The target was a DUF1905 domain-containing protein from Streptomyces.

Target sequence: MSIVTRLHIDNGELTVRLPWRWALAARRRTVRLPLRFVDEVRVEPNWWRAVRPRPDPGYRFRPGRWCVGEIKHTRGRDFIALRARGPALVVSTSGRQAPYTRLALSTADPEADAARIRQGAKT

Starting nanobody, numbered sequentially: DVQLVESGGGLVQAGGSLRVSCAASGRTSSIQSMGWFRQAPGKEREFVAAIEVLDGDTYYADSVKGRFTISRDSAKNTVYLQMNSLKPEDTAVYYCAALGSWSLKGIYRPEKYDYWGQGTQVTVSS

Predicted complex (target, then binder):
């Protein structure tokens, strides 16, 4: 299965487009993050390390397949959109106005996406 | 798995110059940034300068901007801090540090750095 998110960067904003199955589960087609909030970008080799242990009611899960949704915690909320295999792109934020504290995403080429986000966040 | 070794510290008169260097060894392919921090007696460790490994972008504390220059020799995995126009308040132990993840704000914060050298003393006499 090659179901992953797709990333687009335009006008200083990261847009994450969910595949239709994940969009139905999450009740949203896209997740947006202004690049000015980006602090850290890494590729986590093992997707499960990107998932926090306390899922939110909006969190959807297919055992052995994928997980998508928000995880709320004391510092804010994470958005997760992961297939249950391979690496995860992890984007961490700073600032109280950031819509998310963290995004954890499956993408087709996480290293290339990380490099694009890093470059965009510097300009 | 990453070792950092500083060298080049010493005693110098105010207004003088000194170059410190930091050689990295071990699993250096994981390093995203290298930098320098300093600690004077009775004070907290403070950021001095940093350089990104791939893009070569540099960052400086306001107190050293224009006087200090950080550079890197990729062939030797070595980072240099050229310190010019030294002042007595630059007297400190200078620590080399390496950051294994990419972070815009973490590059300034000592608690975010994964690897540290043992430090080299720089003393500036008046």
């Amino acid at each position: 299965m090659s179901i992953v998110t797709r990333l687009h960067i335009d006008n200083g904003e990261l847009t994450v487009r969910l595949p239709w199955r994940w969009a139905l589960a999450a009740r949203r087609r896209t997740v947006r993050l202004p690049l000015r909030f980006v602090d850290e970008v890494r590729v986590e080799p093992n997707w499960w390390r990107a998932v926090r242990p306390r899922p939110d009611p909006g969190y959807r899960f297919r055992p052995g397949r994928w997980c998508v949704g928000e995880i709320k915690h004391t510092r804010g909320r994470d958005f997760i959109a992961l297939r249950a295999r391979g690496p995860a792109l992890v984007v961490s934020t700073s600032g109280r106005q950031a819509p998310y504290t963290r995004l954890a995403l499956s993408t087709a080429d996480p290293e290339a996406d990380a490099a694009r986000i890093r470059q965009g966040a510097k300009t | 798995d990453v070792q950092l070794v500083e060298s080049g510290g010493g005693l110098v008169q105010a207004g003088g110059s000194l170059r410190v260097s930091c050689a990295a060894s071990g699993r250096t392919s994981s390093i995203q940034s290298m930098g320098w921090f300093r600690q004077a007696p009775g004070k907290e460790r403070e950021f001095v300068a940093a350089i990104e490994v791939l893009d070569g972008d540099t960052y400086y504390a306001d107190s050293v901007k224009g006087r200090f220059t950080i550079s890197r020799d990729s062939a030797k995995n070595t980072v240099y801090l050229q310190m010019n126009s030294l002042k007595p308040e630059d007297t400190a132990v200078y620590y080399c540090a390496a950051l294994g993840s990419w972070s815009l704000k973490g590059i300034y914060r000592p608690e975010k750095y994964d690897y540290w050298g043992q430090g080299t003393q720089v003393t500036v006499s008046s």

All structures and effects of edits described here were inferred by computation, not measured.

The first round made K105Q in the binder's CDR3, and the variant was predicted to bind far less favorably than the starting design. K105 had lain against target D39 and S94, hydrogen bonding to D39 through its backbone and also to S94. The variant had no reliable placement, perhaps because glutamine is too short and polar to cover that surface.

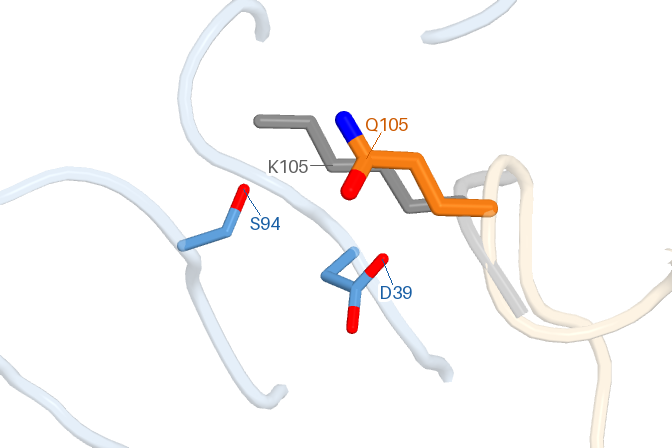
K105Q near target D39 and S94, with the old side chain gray, the new one orange and target residues blue. The close-ups each come from a single predicted structure, whose polar contacts are dashed; some don't hold up in repeat predictions, and the text doesn't count them.

Upon D57I in CDR2 and S103V in CDR3, the complex was predicted to form far less readily. Binder D57 had made a salt bridge with target K122, and S103 a hydrogen bond with target D39. Neither replacement can make those side-chain bonds, but with no trustworthy pose, the blame could not be divided.

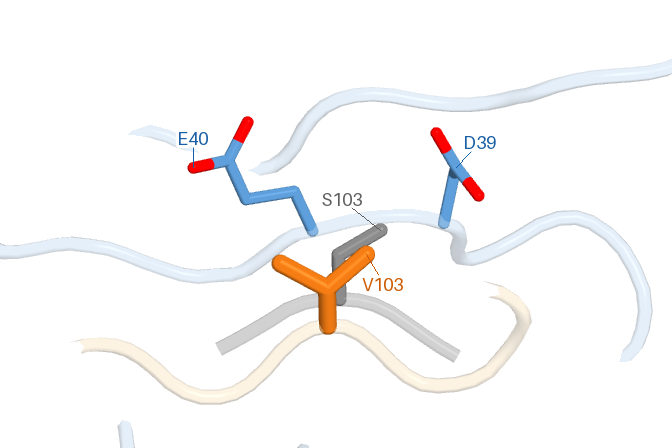
S103V beside target D39 and E40.

S103I with K105R gave a predicted binder about equivalent to the starting design, which stayed in place. I103 traded the hydrogen bond to target D39 for packing on E40. R105 left S94 and bonded to the backbone of target R36, while binder G106 gained a backbone bond to D39. Gains and losses may have cancelled.

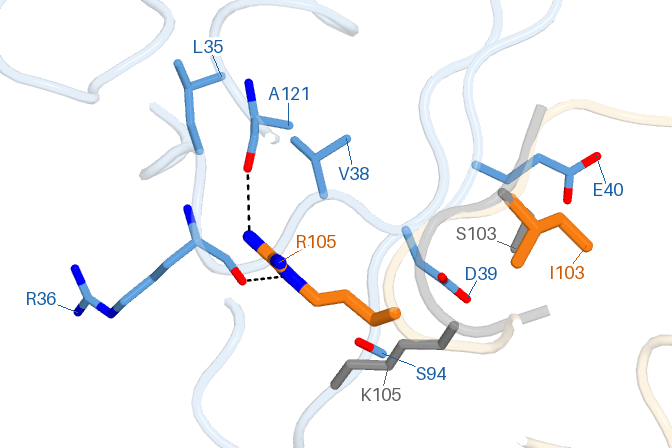
K105R and S103I among target L35, R36, V38, D39, E40, S94 and A121.

The next variant, E52M in CDR2 plus K105R, was predicted to bind more favorably and became the best design so far. R105 kept lysine's hydrogen bonds to target D39 and S94. M52 gave up a salt bridge with target K122 and made no lasting contact, and binder W102 stopped packing on target E40. These contacts did not explain the gain, though that salt bridge was evidently dispensable.

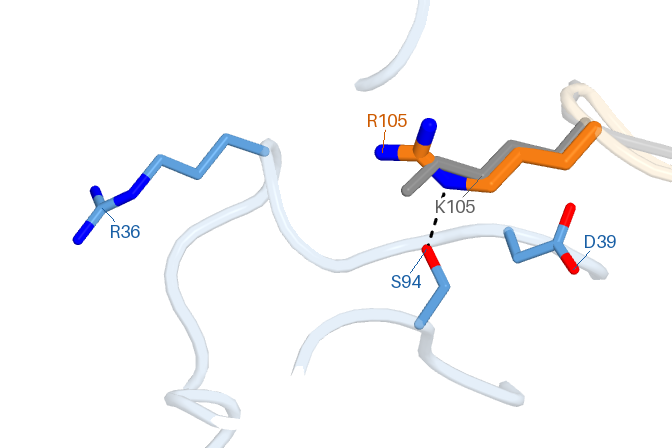
K105R near target R36, D39 and S94.

Upon L104F, the modelled complex formed far less readily than with the best design so far. Binder L104 had paired its backbone with target D39 and rested its side chain on A121. No dependable pose remained, suggesting that a rigid ring fitted poorly where leucine had sat.

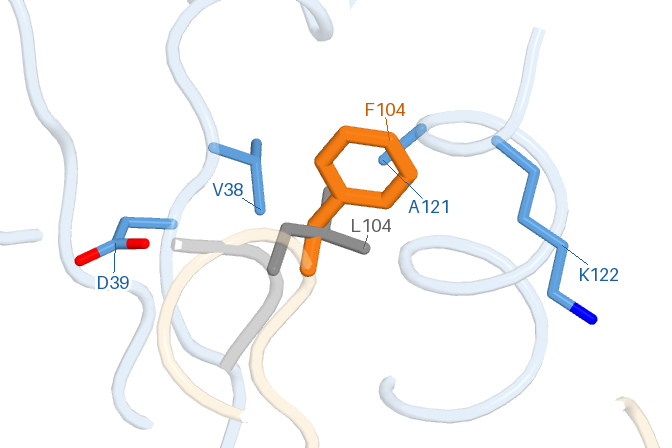
L104F among target V38, D39, A121 and K122.

L54Q in CDR2 with G106L in CDR3 made a far poorer predicted binder, with no settled pose. L54 had only grazed target R118, and G106 target D39, so lost contacts explained little. Glycine may have provided room or a backbone shape that leucine could not, but it was never changed alone.

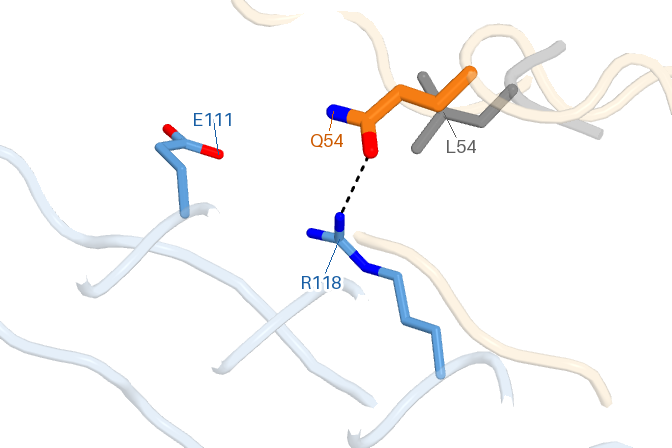
L54Q near target E111 and R118.

The L54P and R105K variant was computed to bind about as favorably as the best design so far, and was not kept. P54 made no stable contact, while K105 retained the backbone bond to target D39 and packed on D39 and S94. Leucine at 54 therefore seemed optional, and lysine a workable substitute at 105.

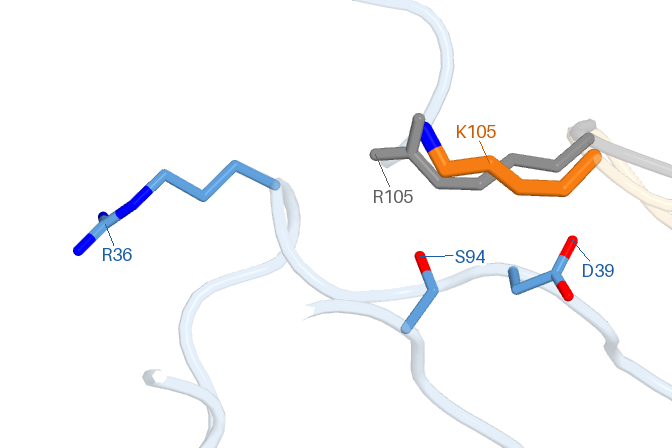
R105K near target R36, D39 and S94.

Upon L104D, the complex was predicted to form far less readily and could not be placed reliably. Aspartate replaced the greasy side chain on target A121 with a negative charge near target D39 and E40. Lost hydrophobic packing and charge repulsion were both plausible causes.

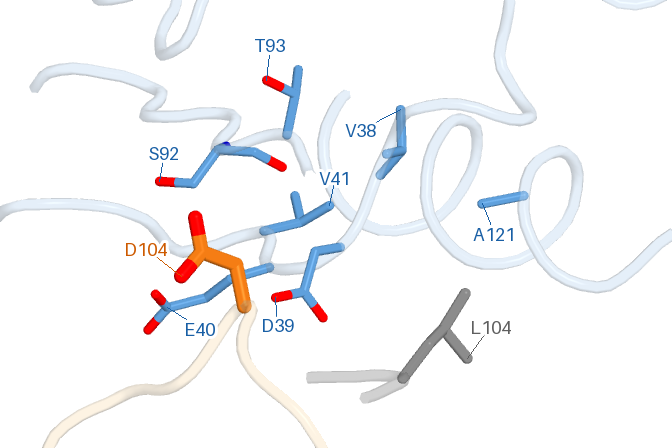
L104D laid onto the earlier pose, among target V38, D39, E40, V41, S92, T93 and A121.

D55N in CDR2 with S101G in CDR3 made a much poorer binder in the prediction, with an uncertain pose. D55 had formed a salt bridge with target K122, and S101 had hydrogen bonded to and packed on target E40. Losing either the charge or the serine side chain could have been responsible.

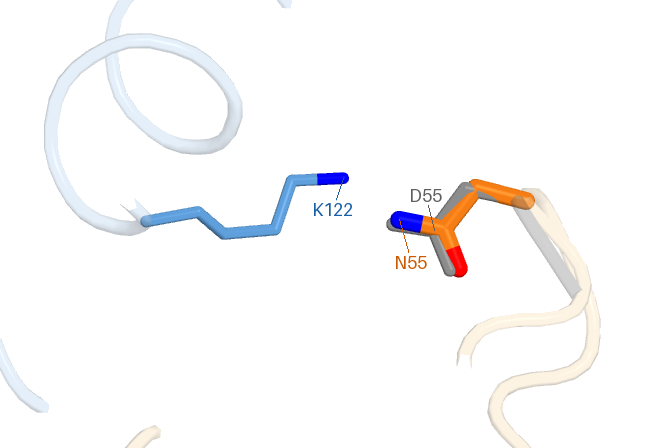
D55N laid onto the earlier pose, beside target K122.

The L104H variant was predicted to bind far less favorably, again without a credible pose. Histidine put a polar ring where leucine had met target A121. Alongside phenylalanine and aspartate, it suggested that this spot needed both leucine's shape and its nonpolar character.

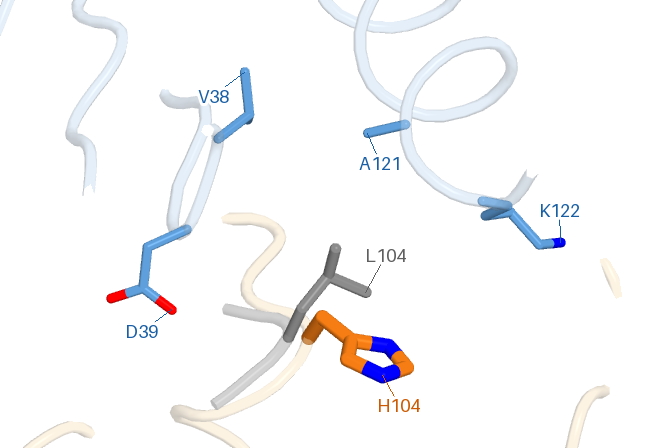
L104H among target V38, D39, A121 and K122.

Upon S101I and R105D, the modelled complex formed far less readily and had no clear arrangement. Isoleucine removed the hydroxyl that had bonded to target E40. Aspartate replaced the long side chain lying on target D39 with a short, like-charged one. Either could have done the damage.

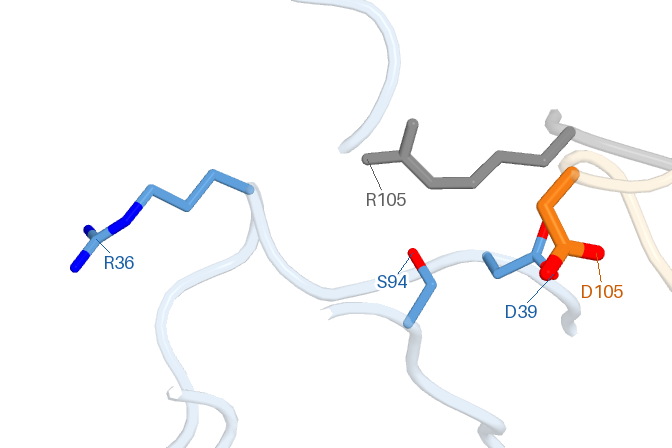
R105D laid onto the earlier pose, near target R36, D39 and S94.

Q32Y in CDR1 with D55E in CDR2 made a better predicted binder, and both were carried forward. Q32 had had no regular contact, whereas Y32 brushed target R118. E55 only skimmed target K122, where D55 had formed a salt bridge. Such faint contacts did not account for the improvement, and neither edit could be credited alone.

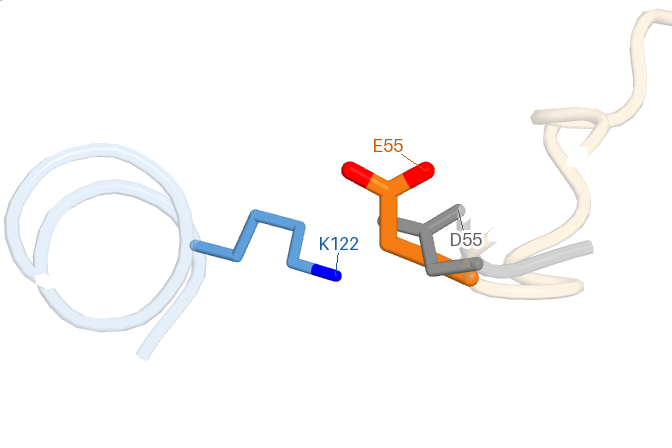
D55E beside target K122.

The D57A and S101N variant was computed to bind less favorably than this updated design. A57 lost the salt bridge with target K122, while N101 hydrogen bonded to target E40, which serine had only packed against in that design. The salt bridge was the likelier loss, since positions 52 and 55 no longer supplied one.

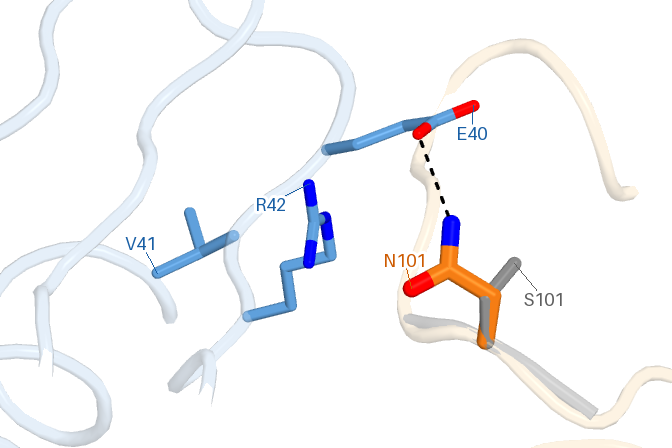
S101N near target E40, V41 and R42.

Upon S101D and L104E, the complex was predicted to form far less readily, with no reliable pose. S101 had packed on target E40, and L104 on A121 while pairing its backbone with D39. Two new negative charges beside this acidic stretch were probably unwelcome, and leucine's packing was removed as well.

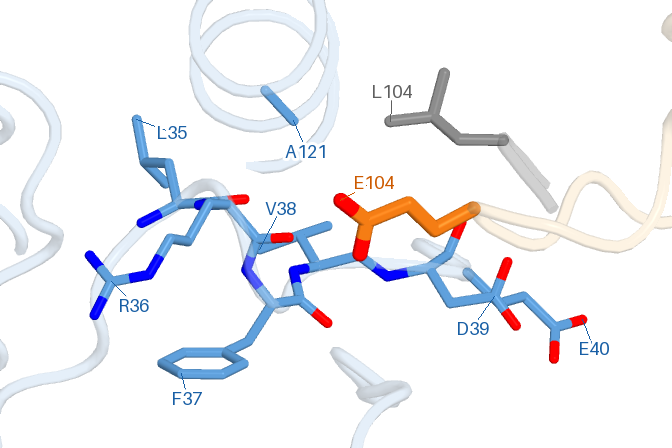
L104E laid onto the earlier pose, among target L35, R36, F37, V38, D39, E40 and A121.

D57N with W102L made a far poorer predicted binder, whose position was unresolved. Binder W102 had spread across target E40, V41, R118 and K122 and paired its backbone with V41. Leucine offers much less surface, but asparagine also removed the charge that D57 had presented to K122, so the effects were inseparable.

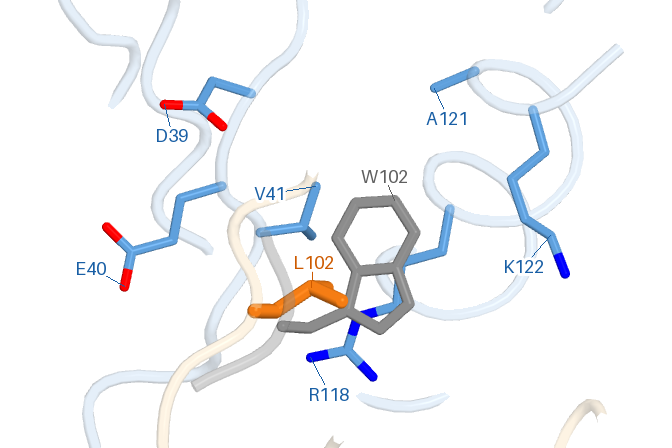
W102L laid onto the earlier pose, among target D39, E40, V41, R118, A121 and K122.

The R105M variant was predicted to bind about as favorably as the best design so far, so arginine stayed. M105 lost the contacts with target S94 but kept the backbone bond and packing on D39. Positive charge thus appeared unnecessary. Lysine, arginine and methionine share a long nonpolar stretch, which glutamine and aspartate lack.

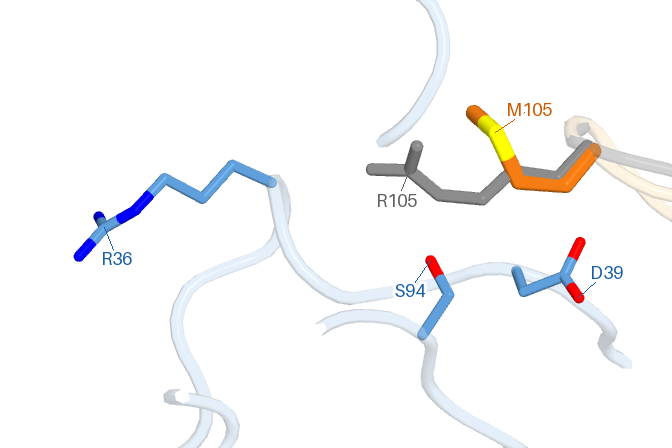
R105M near target R36, D39 and S94.

Upon S103I alone, the modelled complex formed more readily, and the edit was kept. I103 dropped serine's hydrogen bond to target D39 and continued to pack on E40. Its neighbors gained contacts: binder L104 reached target K122, and R105 left S94 to bond with the backbones of target R36 and A121. Isoleucine favors an extended backbone and may have seated the loop better. It had brought no net gain when paired with K105R in the starting design, so its value seemed to depend on context.

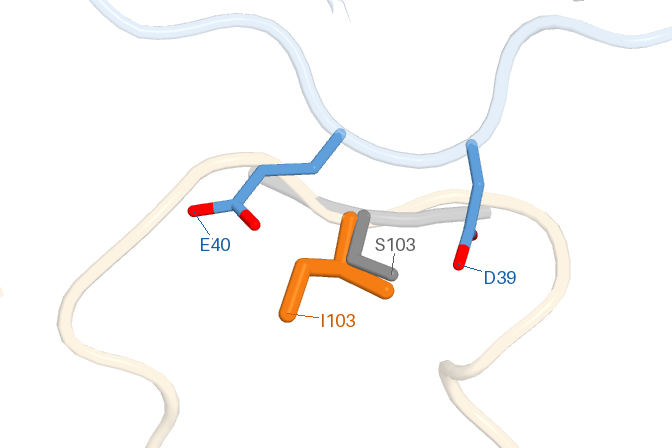
S103I beside target D39 and E40.

That variant was the best overall, carrying Q32Y, E52M, D55E, S103I and K105R. It was predicted to bind far better than the starting design, with a confidently modelled interface.

Final sequence: DVQLVESGGGLVQAGGSLRVSCAASGRTSSIYSMGWFRQAPGKEREFVAAIMVLEGDTYYADSVKGRFTISRDSAKNTVYLQMNSLKPEDTAVYYCAALGSWILRGIYRPEKYDYWGQGTQVTVSS

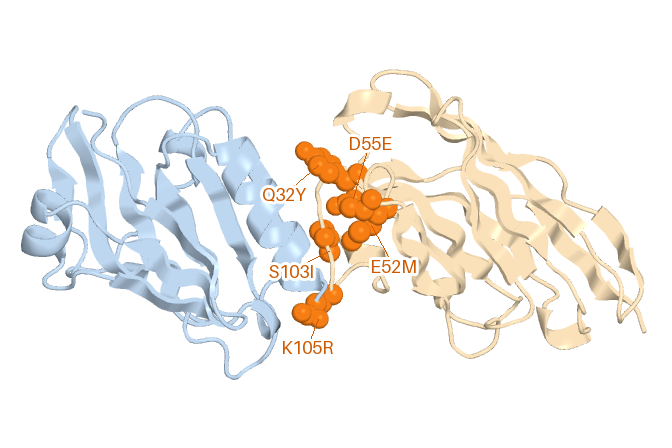
The final complex, with the target pale blue, the binder pale orange and side chains that differ from the start as orange spheres.

Taken together, the predictions favored a CDR3 running along the target's D39 to V41 strand, with binder W102 backbone-paired to V41 and L104 to D39. Position 104 needed leucine against target A121 and K122, as every aromatic or acidic replacement fared far worse. The broad W102 ring covered target V41, R118 and K122, although it was never changed alone. Isoleucine suited 103 in the final context, and a long side chain suited 105, where arginine reached the backbones of target R36, V38 and A121.

Around that core, the predictions favored keeping binder S101 against target E40, G106 and K112 bonded to target D39, and D57 paired with target K122. That support was less direct, since these positions were edited only in pairs or, for K112, not at all. The salt bridges from 52 and 55 were expendable. The changes to avoid were rings at 104, short polar side chains at 105, removal of the charge at 57, and new acidic residues facing target D39 and E40.